# Reading an interface: a nanobody against ribosome-binding factor A

Target, ribosome-binding factor A from Bacteroidota: MESTRQKKVSKVYQQELGIYFQRNGSSFAKGGMITVTAVRVSPDLGVAKVYLSIFAVADKQAVLKEIKERDWEVRKYLASERPEMRVVPELQFYIDDSLDHIERIDELLKGG

Starting binder, a nanobody, with both chains numbered sequentially: EVQLVESGGGLVEAGGSLRLSCVASGLVSELNNMAWFRQVPGQEREFVSHIVIGTGFTYYADSVKGRFTISRDNAKNAMYLQMNELKPDDTAVYYCAASRLREDDDGDDYFKLFWGQGTQVTVSS

Co-folded model of the target and the binder:
């Protein structure tokens, strides 16, 4: 379970990363949309797991790969926007496919 | 667990407006996201709009941007979809969805998803 400090920091990063991808998402996913659906930070606040829903793209894994390769841009943004947070965490990016995954499961249950 | 109940669907003339509601009950304080989808029989469910719980960020499909507005009332655990300038192409069953990030026994994260029963929206020309 996350501590109160972890929850507070997670919310701050979710806010800032939400702004970042709202403004810059087209550089990763032209014609698509990247949303930050959750952030979880480690107990020492050194690692942030960032969950992304990616819409209107054919290859979500390719978009995710590019985000990971350009993680320095994202970390630079966090450092500039929240200098009071002393430590910029290591970012680990994951796909949140929960909003897409149901369509596929529904097809399988119908006999596929 | 989380239960979602949609309401507010109906028949409306083109150019009109409707407001859909989705009331969430159960373990709602842990929800991460809520969304609206729609489905025409014989077609895949189509994303309509998404709101991130806590931050309030909203996202829209291009087909509804500028006409639809998603909002949430935290005190009532309710999500709304204000649909303006409705077109016959907006005719569909509209579904409320919610997701919650969970941790399994091994400490790995996963998303659990909940769906409402749907509410019919019919736009006559």
């Amino acid at each position: 379970m996350e501590s109160t400090r972890q929850k507070k920091v997670s919310k701050v990063y979710q806010q800032e990363l939400g702004i970042y991808f709202q403004r810059n998402g087209s550089s990763f996913a032209k014609g698509g949309m990247i949303t930050v659906t959750a952030v979880r930070v480690s107990p020492d606040l050194g690692v942030a797991k960032v969950y992304l829903s990616i819409f209107a793209v054919a290859d979500k894994q390719a978009v995710l790969k590019e985000i990971k390769e350009r993680d320095w841009e994202v970390r630079k943004y966090l450092a500039s926007e929240r200098p009071e947070m002393r430590v910029v965490p290591e970012l680990q990016f994951y796909i949140d496919d929960s909003l897409d995954h149901i369509e596929r499961i529904d097809e399988l249950l119908k006999g596929g | 667990e989380v239960q979602l109940v949609e309401s507010g669907g109906g028949l409306v003339e083109a150019g009109g407006s409707l407001r859909l509601s989705c009331v969430a009950s159960g373990l709602v304080s842990e929800l991460n996201n809520m969304a609206w989808f729609r489905q025409v029989p014989g077609q895949e469910r189509e994303f309509v709009s998404h709101i991130v719980i806590g931050t309030g960020f909203t996202y829209y499909a291009d087909s509804v941007k500028g006409r639809f507005t998603i909002s949430r009332d935290n005190a009532k655990n309710a999500m709304y979809l204000q649909m303006n300038e409705l077109k016959p192409d907006d005719t569909a069953v509209y579904y409320c969805a919610a997701s919650r990030l969970r941790e399994d026994d091994d400490g790995d994260d996963y998303f659990k998803l909940f769906w409402g029963q749907g509410t019919q929206v019919t736009v006559s020309s």

Every structure and every binding effect described here is computed; none has been measured in a laboratory.

## CDR1 and the tip of CDR3

In what direction, if any, would N33→L move binding to the target? N33 sits in the binder's CDR1, where it rests against the target's T37.

Prediction: no clear direction; it stays about level, and the starting binder remains the working design. L33 leaves T37 and meets the target's L99 instead. Meanwhile, the binder's H50 loses L99 and its F111 loses A38. Leucine suits a nonpolar neighbor like L99, but the contacts lost nearby plausibly cancel that gain.

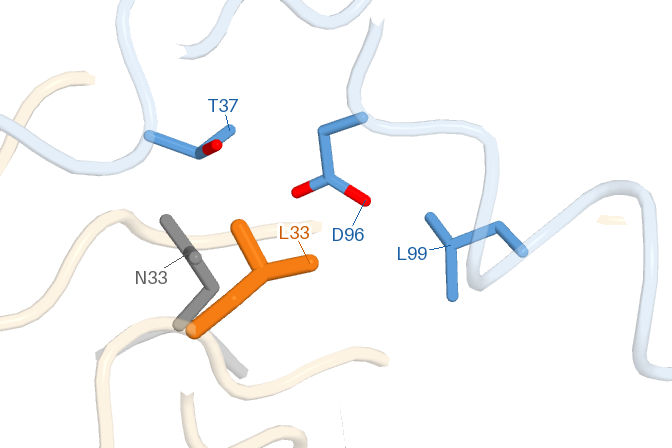
Close-up of N33→L with target residues T37, D96 and L99; the old side chain is gray, the new one orange and the target's residues blue. Each close-up shows one of several predicted models, with close polar atoms joined by dashes; a bond that most other predictions lack is treated as absent in the text.

Tell me whether H50→Y + D109→T + F111→M + L113→I affects how the binder binds the target. H50, in CDR2, touches T35 and L99. The other three are in CDR3: D109 forms salt bridges with R40 and K49 and a hydrogen bond with Y51, F111 covers A38, Y51, D96 and S98, and L113 meets S98.

Prediction: it seems to, and binding weakens; the working design is unchanged. The whole pose shifts. Y50 reaches T37, F55, L99 and S53, and I113 touches S98 and I102, but M111 keeps only D96. T109 still bonds to Y51 yet has no charge to offer R40 or K49, a likely cost, though four mutations together leave the blame unassigned.

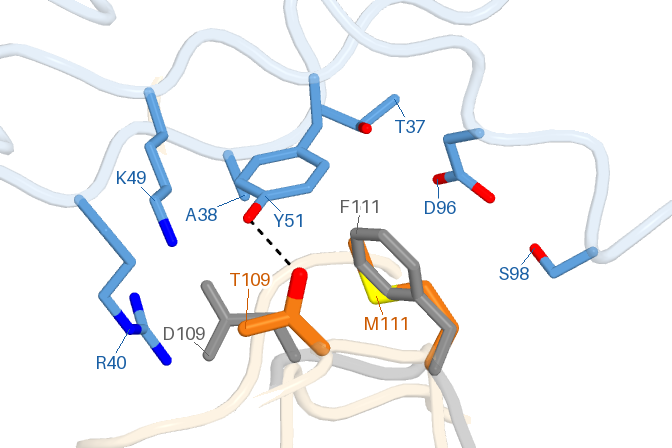
Close-up of F111→M and D109→T with target residues T37, A38, R40, K49, Y51, D96 and S98.

So if I introduce F111→L on its own, does binding go down? Remember what F111 covers in the working design: A38, Y51, D96 and S98.

Prediction: yes, it drops, and by a large margin, so F111 stays. The model offers no trustworthy placement for the leucine variant, so there are no new contacts to read. Leucine is nonpolar too, but it is smaller and has no aromatic ring; the loss of that broad, flat surface is a reasonable suspect.

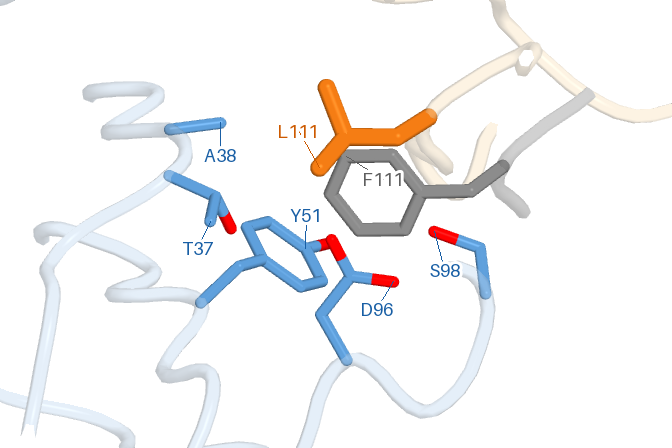
Close-up of F111→L with target residues T37, A38, Y51, D96 and S98.

## CDR2, positions 54 and 57

Judge the G54→L variant: does binding to the target drop? G54 is in CDR2, and with no side chain it makes only slight contact with the target's K11.

Prediction: no, it climbs, and by a large margin. L54 now lies against K11, Q14 and Q15, all on one target helix. The likely reason is simple: leucine supplies nonpolar surface where glycine has none. This mutation is tested alone, so the gain is its own. The working design now carries L54.

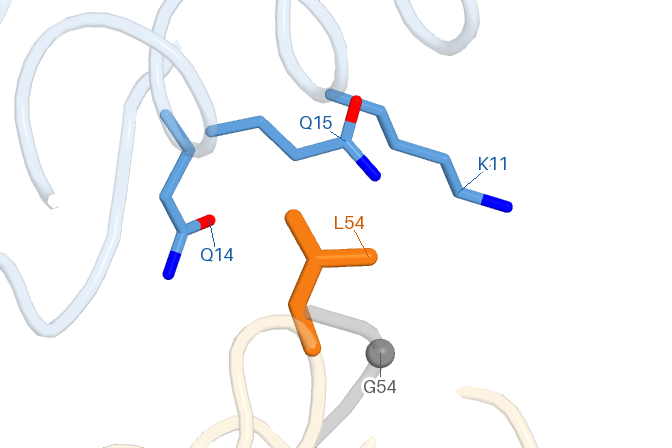
Close-up of G54→L with target residues K11, Q14 and Q15.

If the binder carried F57→Y, would its binding to the target get stronger? F57, also in CDR2, touches G18, I19 and Q22, further along the helix.

Prediction: no, binding would stay about the same, and F57 remains in the working design. Y57 keeps G18 and Q22 but gives up I19. Tyrosine retains the aromatic ring and adds a hydroxyl group, so a near-even exchange is plausible.

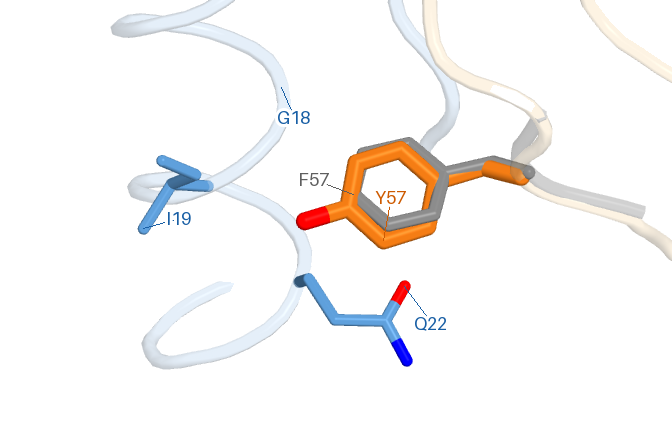
Close-up of F57→Y with target residues G18, I19 and Q22.

Does F57→P + G107→S bring about stronger binding than that of the working design? F57 has the helix contacts just described; G107, in CDR3, only grazes K49.

Prediction: no; binding roughly matches the working design, which stands. P57 leaves the helix for faint contact with M33 and T35, and S107 finds nothing steady. Elsewhere, V52 gains T37, Y110 gains Y51, and the backbone of R102 hydrogen-bonds to R40. Against that, Y59 loses M33 and D109 loses both its salt bridges. Gains and losses may offset each other, but the contacts alone don't settle it.

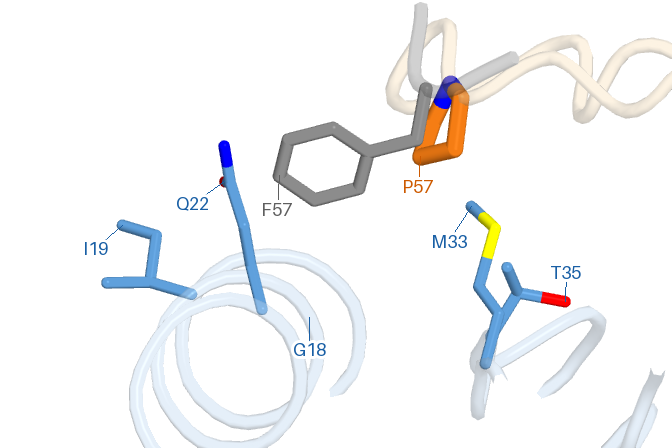
Close-up of F57→P with target residues G18, I19, Q22, M33 and T35.

## Position 111 and its surroundings

In what direction, if any, would A35→L + L54→D + G107→S + F111→L move binding? A35, in CDR1, grazes L99, and G107 grazes K49. L54 holds K11, Q14 and Q15, while F111 holds A38, Y51, D96 and S98.

Prediction: sharply downward; the working design is kept. The pose shifts, D54 retains only K11, and L35, S107 and L111 have no steady contact. N33 gains a hydrogen bond to the backbone of T37, F37 gains F55 and F47 gains M33, but H50 loses F55 and L99, and T55 loses Q14. Losing the nonpolar side chain at 54 and the aromatic one at 111 probably hurts, though this step cannot divide the damage.

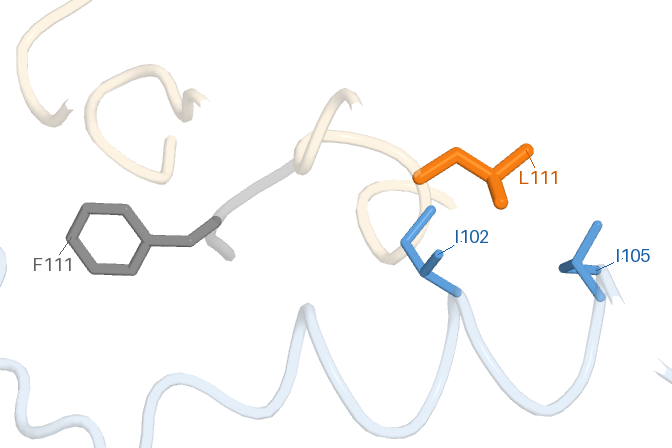
Close-up of F111→L, with the old binder laid onto the new pose and target residues I102 and I105 drawn.

Tell me whether S99→T + F111→W affects how the binder binds the target. Both positions are in CDR3. S99 has no steady contact; F111 has its familiar four.

Prediction: it seems to, and binding improves. W111 covers the same A38, Y51, D96 and S98, while T99 gains L99. V52 also picks up T37, and L113 lets go of S98. Both new side chains are larger, which may fill the contact better, but neither is tested alone. The working design now carries T99 and W111 alongside L54.

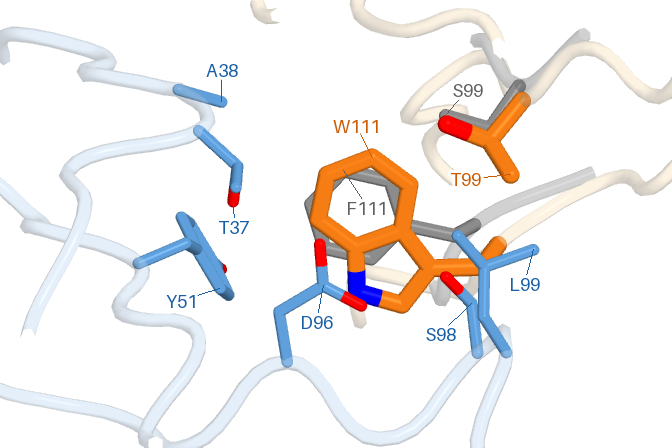
Close-up of F111→W and S99→T with target residues T37, A38, Y51, D96, S98 and L99.

## Back to CDR2, then along CDR3

So if I introduce L54→P + T58→G, does binding go down? L54 lies on K11, Q14 and Q15, and T58, also in CDR2, slightly touches M33.

Prediction: yes, it drops a long way, and the working design stays as it is. P54 makes only faint contact with K11 and Q14, and G58 makes none that lasts. Y59 trades F55 for T35, and V52 loses T37. Proline offers less nonpolar reach than leucine, a likely part of the loss, but T58→G may contribute.

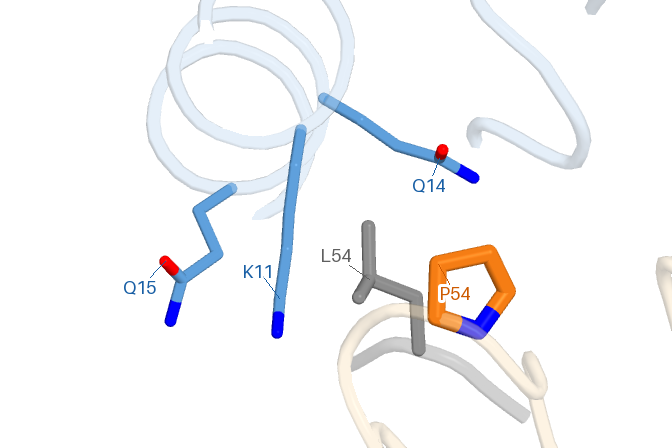
Close-up of L54→P with target residues K11, Q14 and Q15.

Judge the L101→F variant: does binding to the target drop? L101, in CDR3, touches R40 and Y51.

Prediction: yes, it drops heavily, so L101 stays. Yet F101 touches A38 as well as R40 and Y51, and A35 gains L99; the one listed loss is D109's salt bridge with R40. These contacts don't explain so large a fall. Phenylalanine's extra bulk may fit poorly here, but that is only a guess.

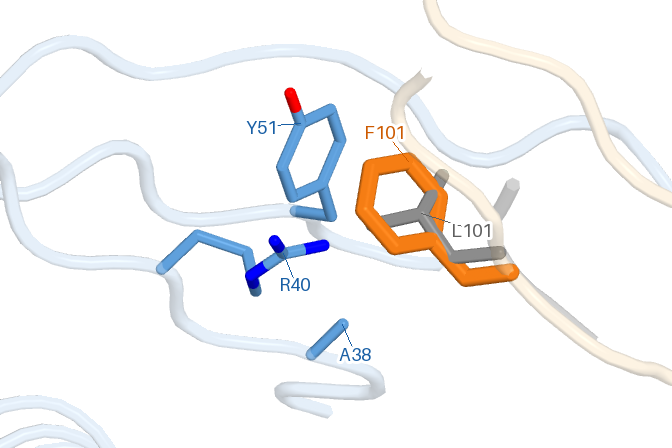
Close-up of L101→F with target residues A38, R40 and Y51.

If the binder carried F57→H + R102→Y + D109→I + L113→F, would its binding get stronger? F57 touches G18, I19 and Q22. In CDR3, R102 grazes R40, L113 grazes S98 and L99, and D109 pairs with R40 and K49 and bonds to Y51.

Prediction: no, it would weaken instead, and badly; the working design holds. H57 keeps G18 and Q22, Y102 still grazes R40, and F113 settles on L99. A35 gains L99 as well, while W111 loses A38. I109 barely meets K49 and Y51. Isoleucine has no charge to pair with R40 and K49, a probable cost within a four-part change.

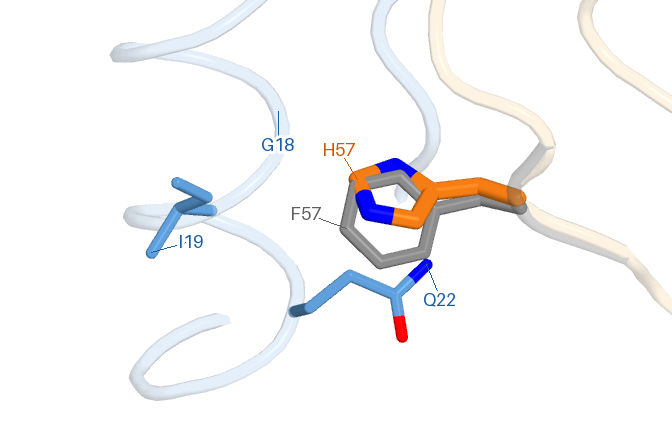
Close-up of F57→H with target residues G18, I19 and Q22.

## All three loops at once

Does V28→T + F57→Y + R102→V + D106→Y bring about stronger binding than that of the working design? V28, in CDR1, and D106, in CDR3, have no steady contact. R102 grazes R40, and F57 touches G18, I19 and Q22.

Prediction: yes, stronger binding results. Curiously, the new side chains do little directly: T28 and Y106 touch nothing steadily, V102 grazes R40, and Y57 keeps G18 and Q22. The additions are in CDR1, where E30 forms a salt bridge with K11, N32 hydrogen-bonds to the backbone of T37, and N33 bonds to D96. W111 loses A38. Those polar links may explain the gain, but which mutation brings them is unclear. All four join the working design.

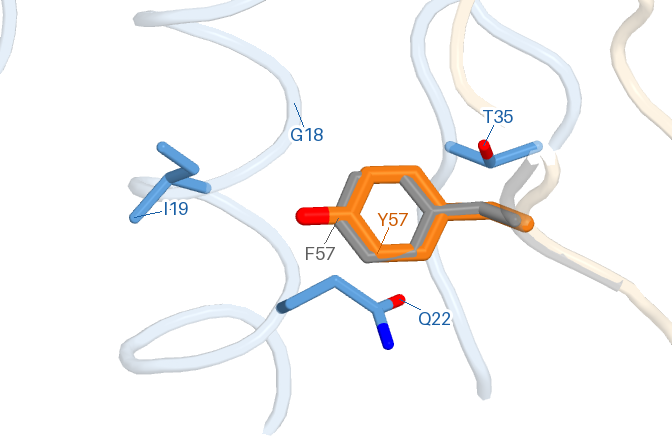
Close-up of F57→Y with target residues G18, I19, Q22 and T35.

In what direction, if any, would E30→Q + N32→I + V52→Q + E103→V move binding? E30 has its salt bridge with K11, and N32 its bond to T37's backbone. V52, in CDR2, rests on T37, and E103, in CDR3, grazes M1 and R40.

Prediction: steeply downward; the working design is retained. Q30 touches nothing steadily, I32 only rests on T37, Q52 adds hydrogen bonds to T35 and S53 while keeping T37, and V103 meets R40. T55 loses Q15, and Y57 swaps G18 and Q22 for M33. Glutamine is neutral, so it cannot replace E30's salt bridge; that may matter, but it isn't isolated.

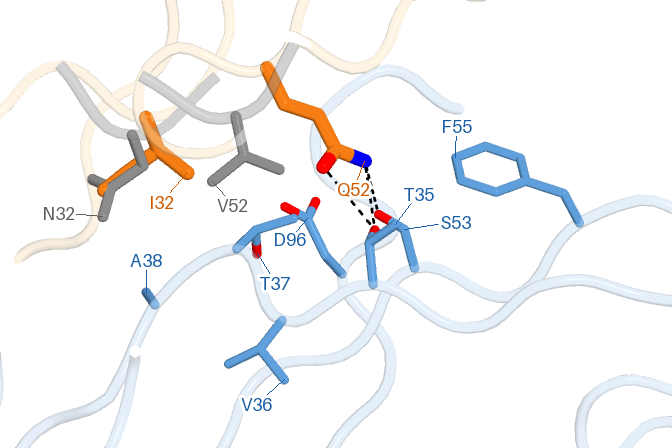
Close-up of V52→Q and N32→I with target residues T35, V36, T37, A38, S53, F55 and D96.

Tell me whether H50→S + T55→Q + L101→Q + D109→M affects how the binder binds the target. H50 touches F55, and T55 touches Q15. L101 lies on R40 and Y51, with its backbone hydrogen-bonded to R40; D109 has its salt bridges to R40 and K49 and its bond to Y51.

Prediction: it seems to, and binding weakens greatly, so nothing is carried forward. No reliable pose emerges, and new contacts can't be described. Replacing the acid at 109 with neutral methionine removes a charge suited to R40 and K49, one possible factor among four.

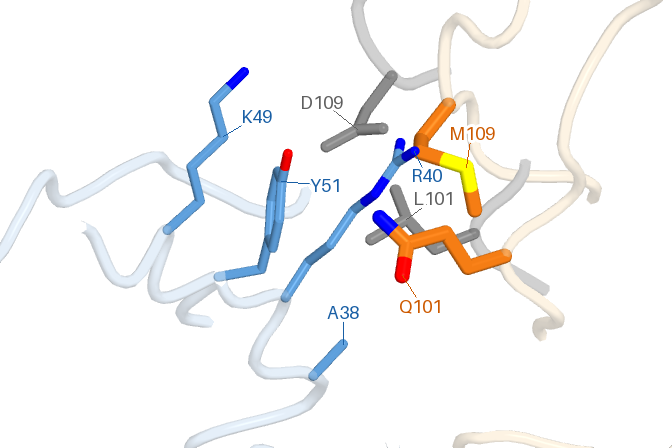
Close-up of D109→M and L101→Q with target residues A38, R40, K49 and Y51.

So if I introduce N33→V + H50→Y + T55→P + Y59→D, does binding go down? N33 touches T37 and bonds to D96, H50 meets F55, T55 meets Q15, and Y59, in CDR2, lies on M33 and F55.

Prediction: yes, it drops far, and the working design stands. V33 keeps T37 but loses the D96 bond. Y50 bonds to T35 and S53 and touches L99, P55 has no steady contact, and D59 still meets M33 and F55. E30 switches its salt bridge from K11 to K7, T99 loses a hydrogen bond to S98, L54's backbone gains one to Q14, and Y57 gains T35. A charged aspartate beside nonpolar M33 and F55 is a plausible mismatch, though not a proven culprit.

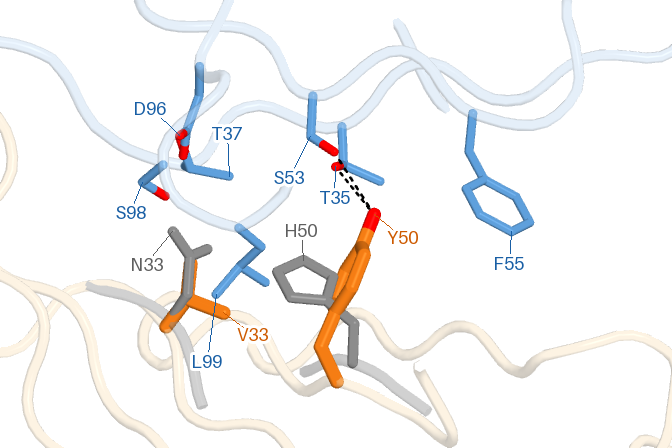
Close-up of H50→Y and N33→V with target residues T35, T37, S53, F55, D96, S98 and L99.

## Positions 54 and 101 in company

Judge the L54→F + T55→D + Y59→F + D109→S variant: does binding to the target drop? L54 now touches K11 and Q14, T55 touches Q15, Y59 holds M33 and F55, and D109 keeps its charged and polar links to R40, K49 and Y51.

Prediction: yes, it drops, though less severely than in the previous step; the working design is unchanged. F54 covers K11, Q14 and Q15, and F59 covers M33, T35 and F55. F47 gains F55, Y57 gains T35, and H50 trades F55 for L99. But D55 has no steady contact, S109 only grazes Y51, and E30 loses K11. The lost charge pairs may outweigh the added packing.

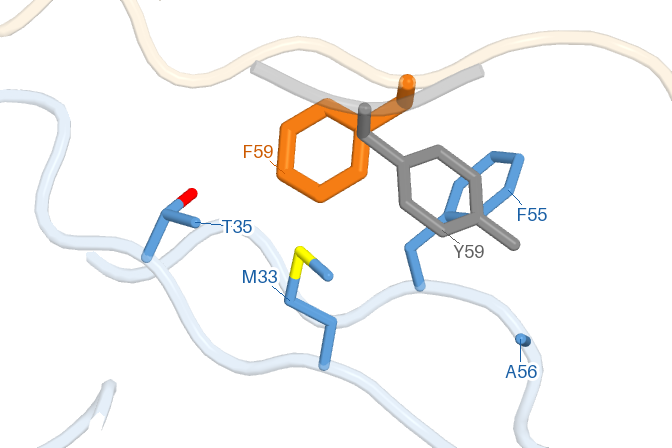
Close-up of Y59→F with target residues M33, T35, F55 and A56.

If the binder carried L54→Y + A97→V + L101→Q + G107→Y, would its binding get stronger? L54 touches K11 and Q14, and L101 has R40 and Y51 plus its backbone bond to R40. In CDR3, A97 grazes L99 and G107 grazes K49.

Prediction: no, it would weaken instead, by a large margin, and the working design remains. The model cannot place this variant reliably, so its contacts explain nothing. Three of the four new side chains are bulkier, and crowding is possible, but no single mutation can be blamed.

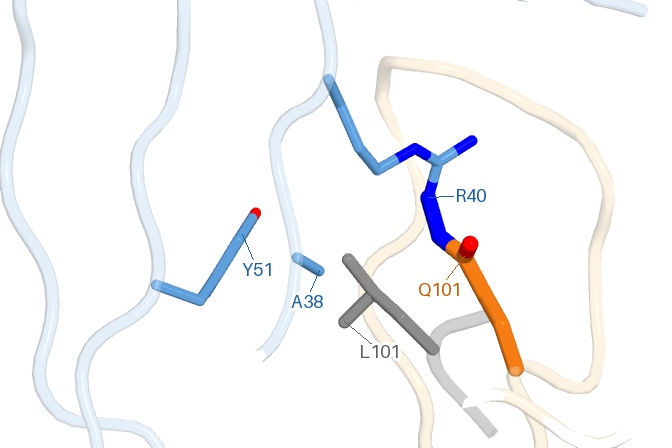
Close-up of L101→Q with target residues A38, R40 and Y51.

## What this target wants from a binder

The best design overall is the one reached with V28→T + F57→Y + R102→V + D106→Y, on top of G54→L and S99→T + F111→W. Its predicted binding is far stronger than the starting binder's.

Best design: EVQLVESGGGLVEAGGSLRLSCVASGLTSELNNMAWFRQVPGQEREFVSHIVILTGYTYYADSVKGRFTISRDNAKNAMYLQMNELKPDDTAVYYCAATRLVEDDYGDDYWKLFWGQGTQVTVSS

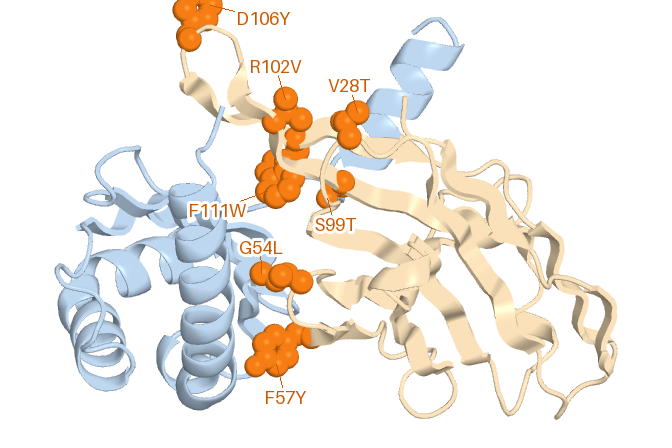
The whole final complex, with the target pale blue, the binder pale orange and the side chains that differ from the start shown as orange spheres.

What do the predictions favor? At 54, facing K11 and Q14, a leucine: its gain over glycine is isolated, while proline, aspartate, phenylalanine and tyrosine all appear in weakened combinations. At 111, beside Y51, D96 and S98, a broad aromatic side chain: leucine alone is costly, and tryptophan arrives in an improved pair. At 101, against R40 and Y51, leucine again: phenylalanine alone is costly, and glutamine appears only in failing groups.

At 109, an acid suits the positive charges of R40 and K49. Every replacement tried there sits in a weakened group, but none is tested alone, and one variant loses both salt bridges without a predicted drop. E30 facing K11, N32 and N33 near T37 and D96, and Y59 on M33 and F55 also look worth keeping, with similar doubt.

Position 57 is more forgiving: phenylalanine and tyrosine score alike when compared directly. The things to avoid are small or charged side chains at 54, a nonaromatic one at 111, and sweeping changes that disturb several contacts at once.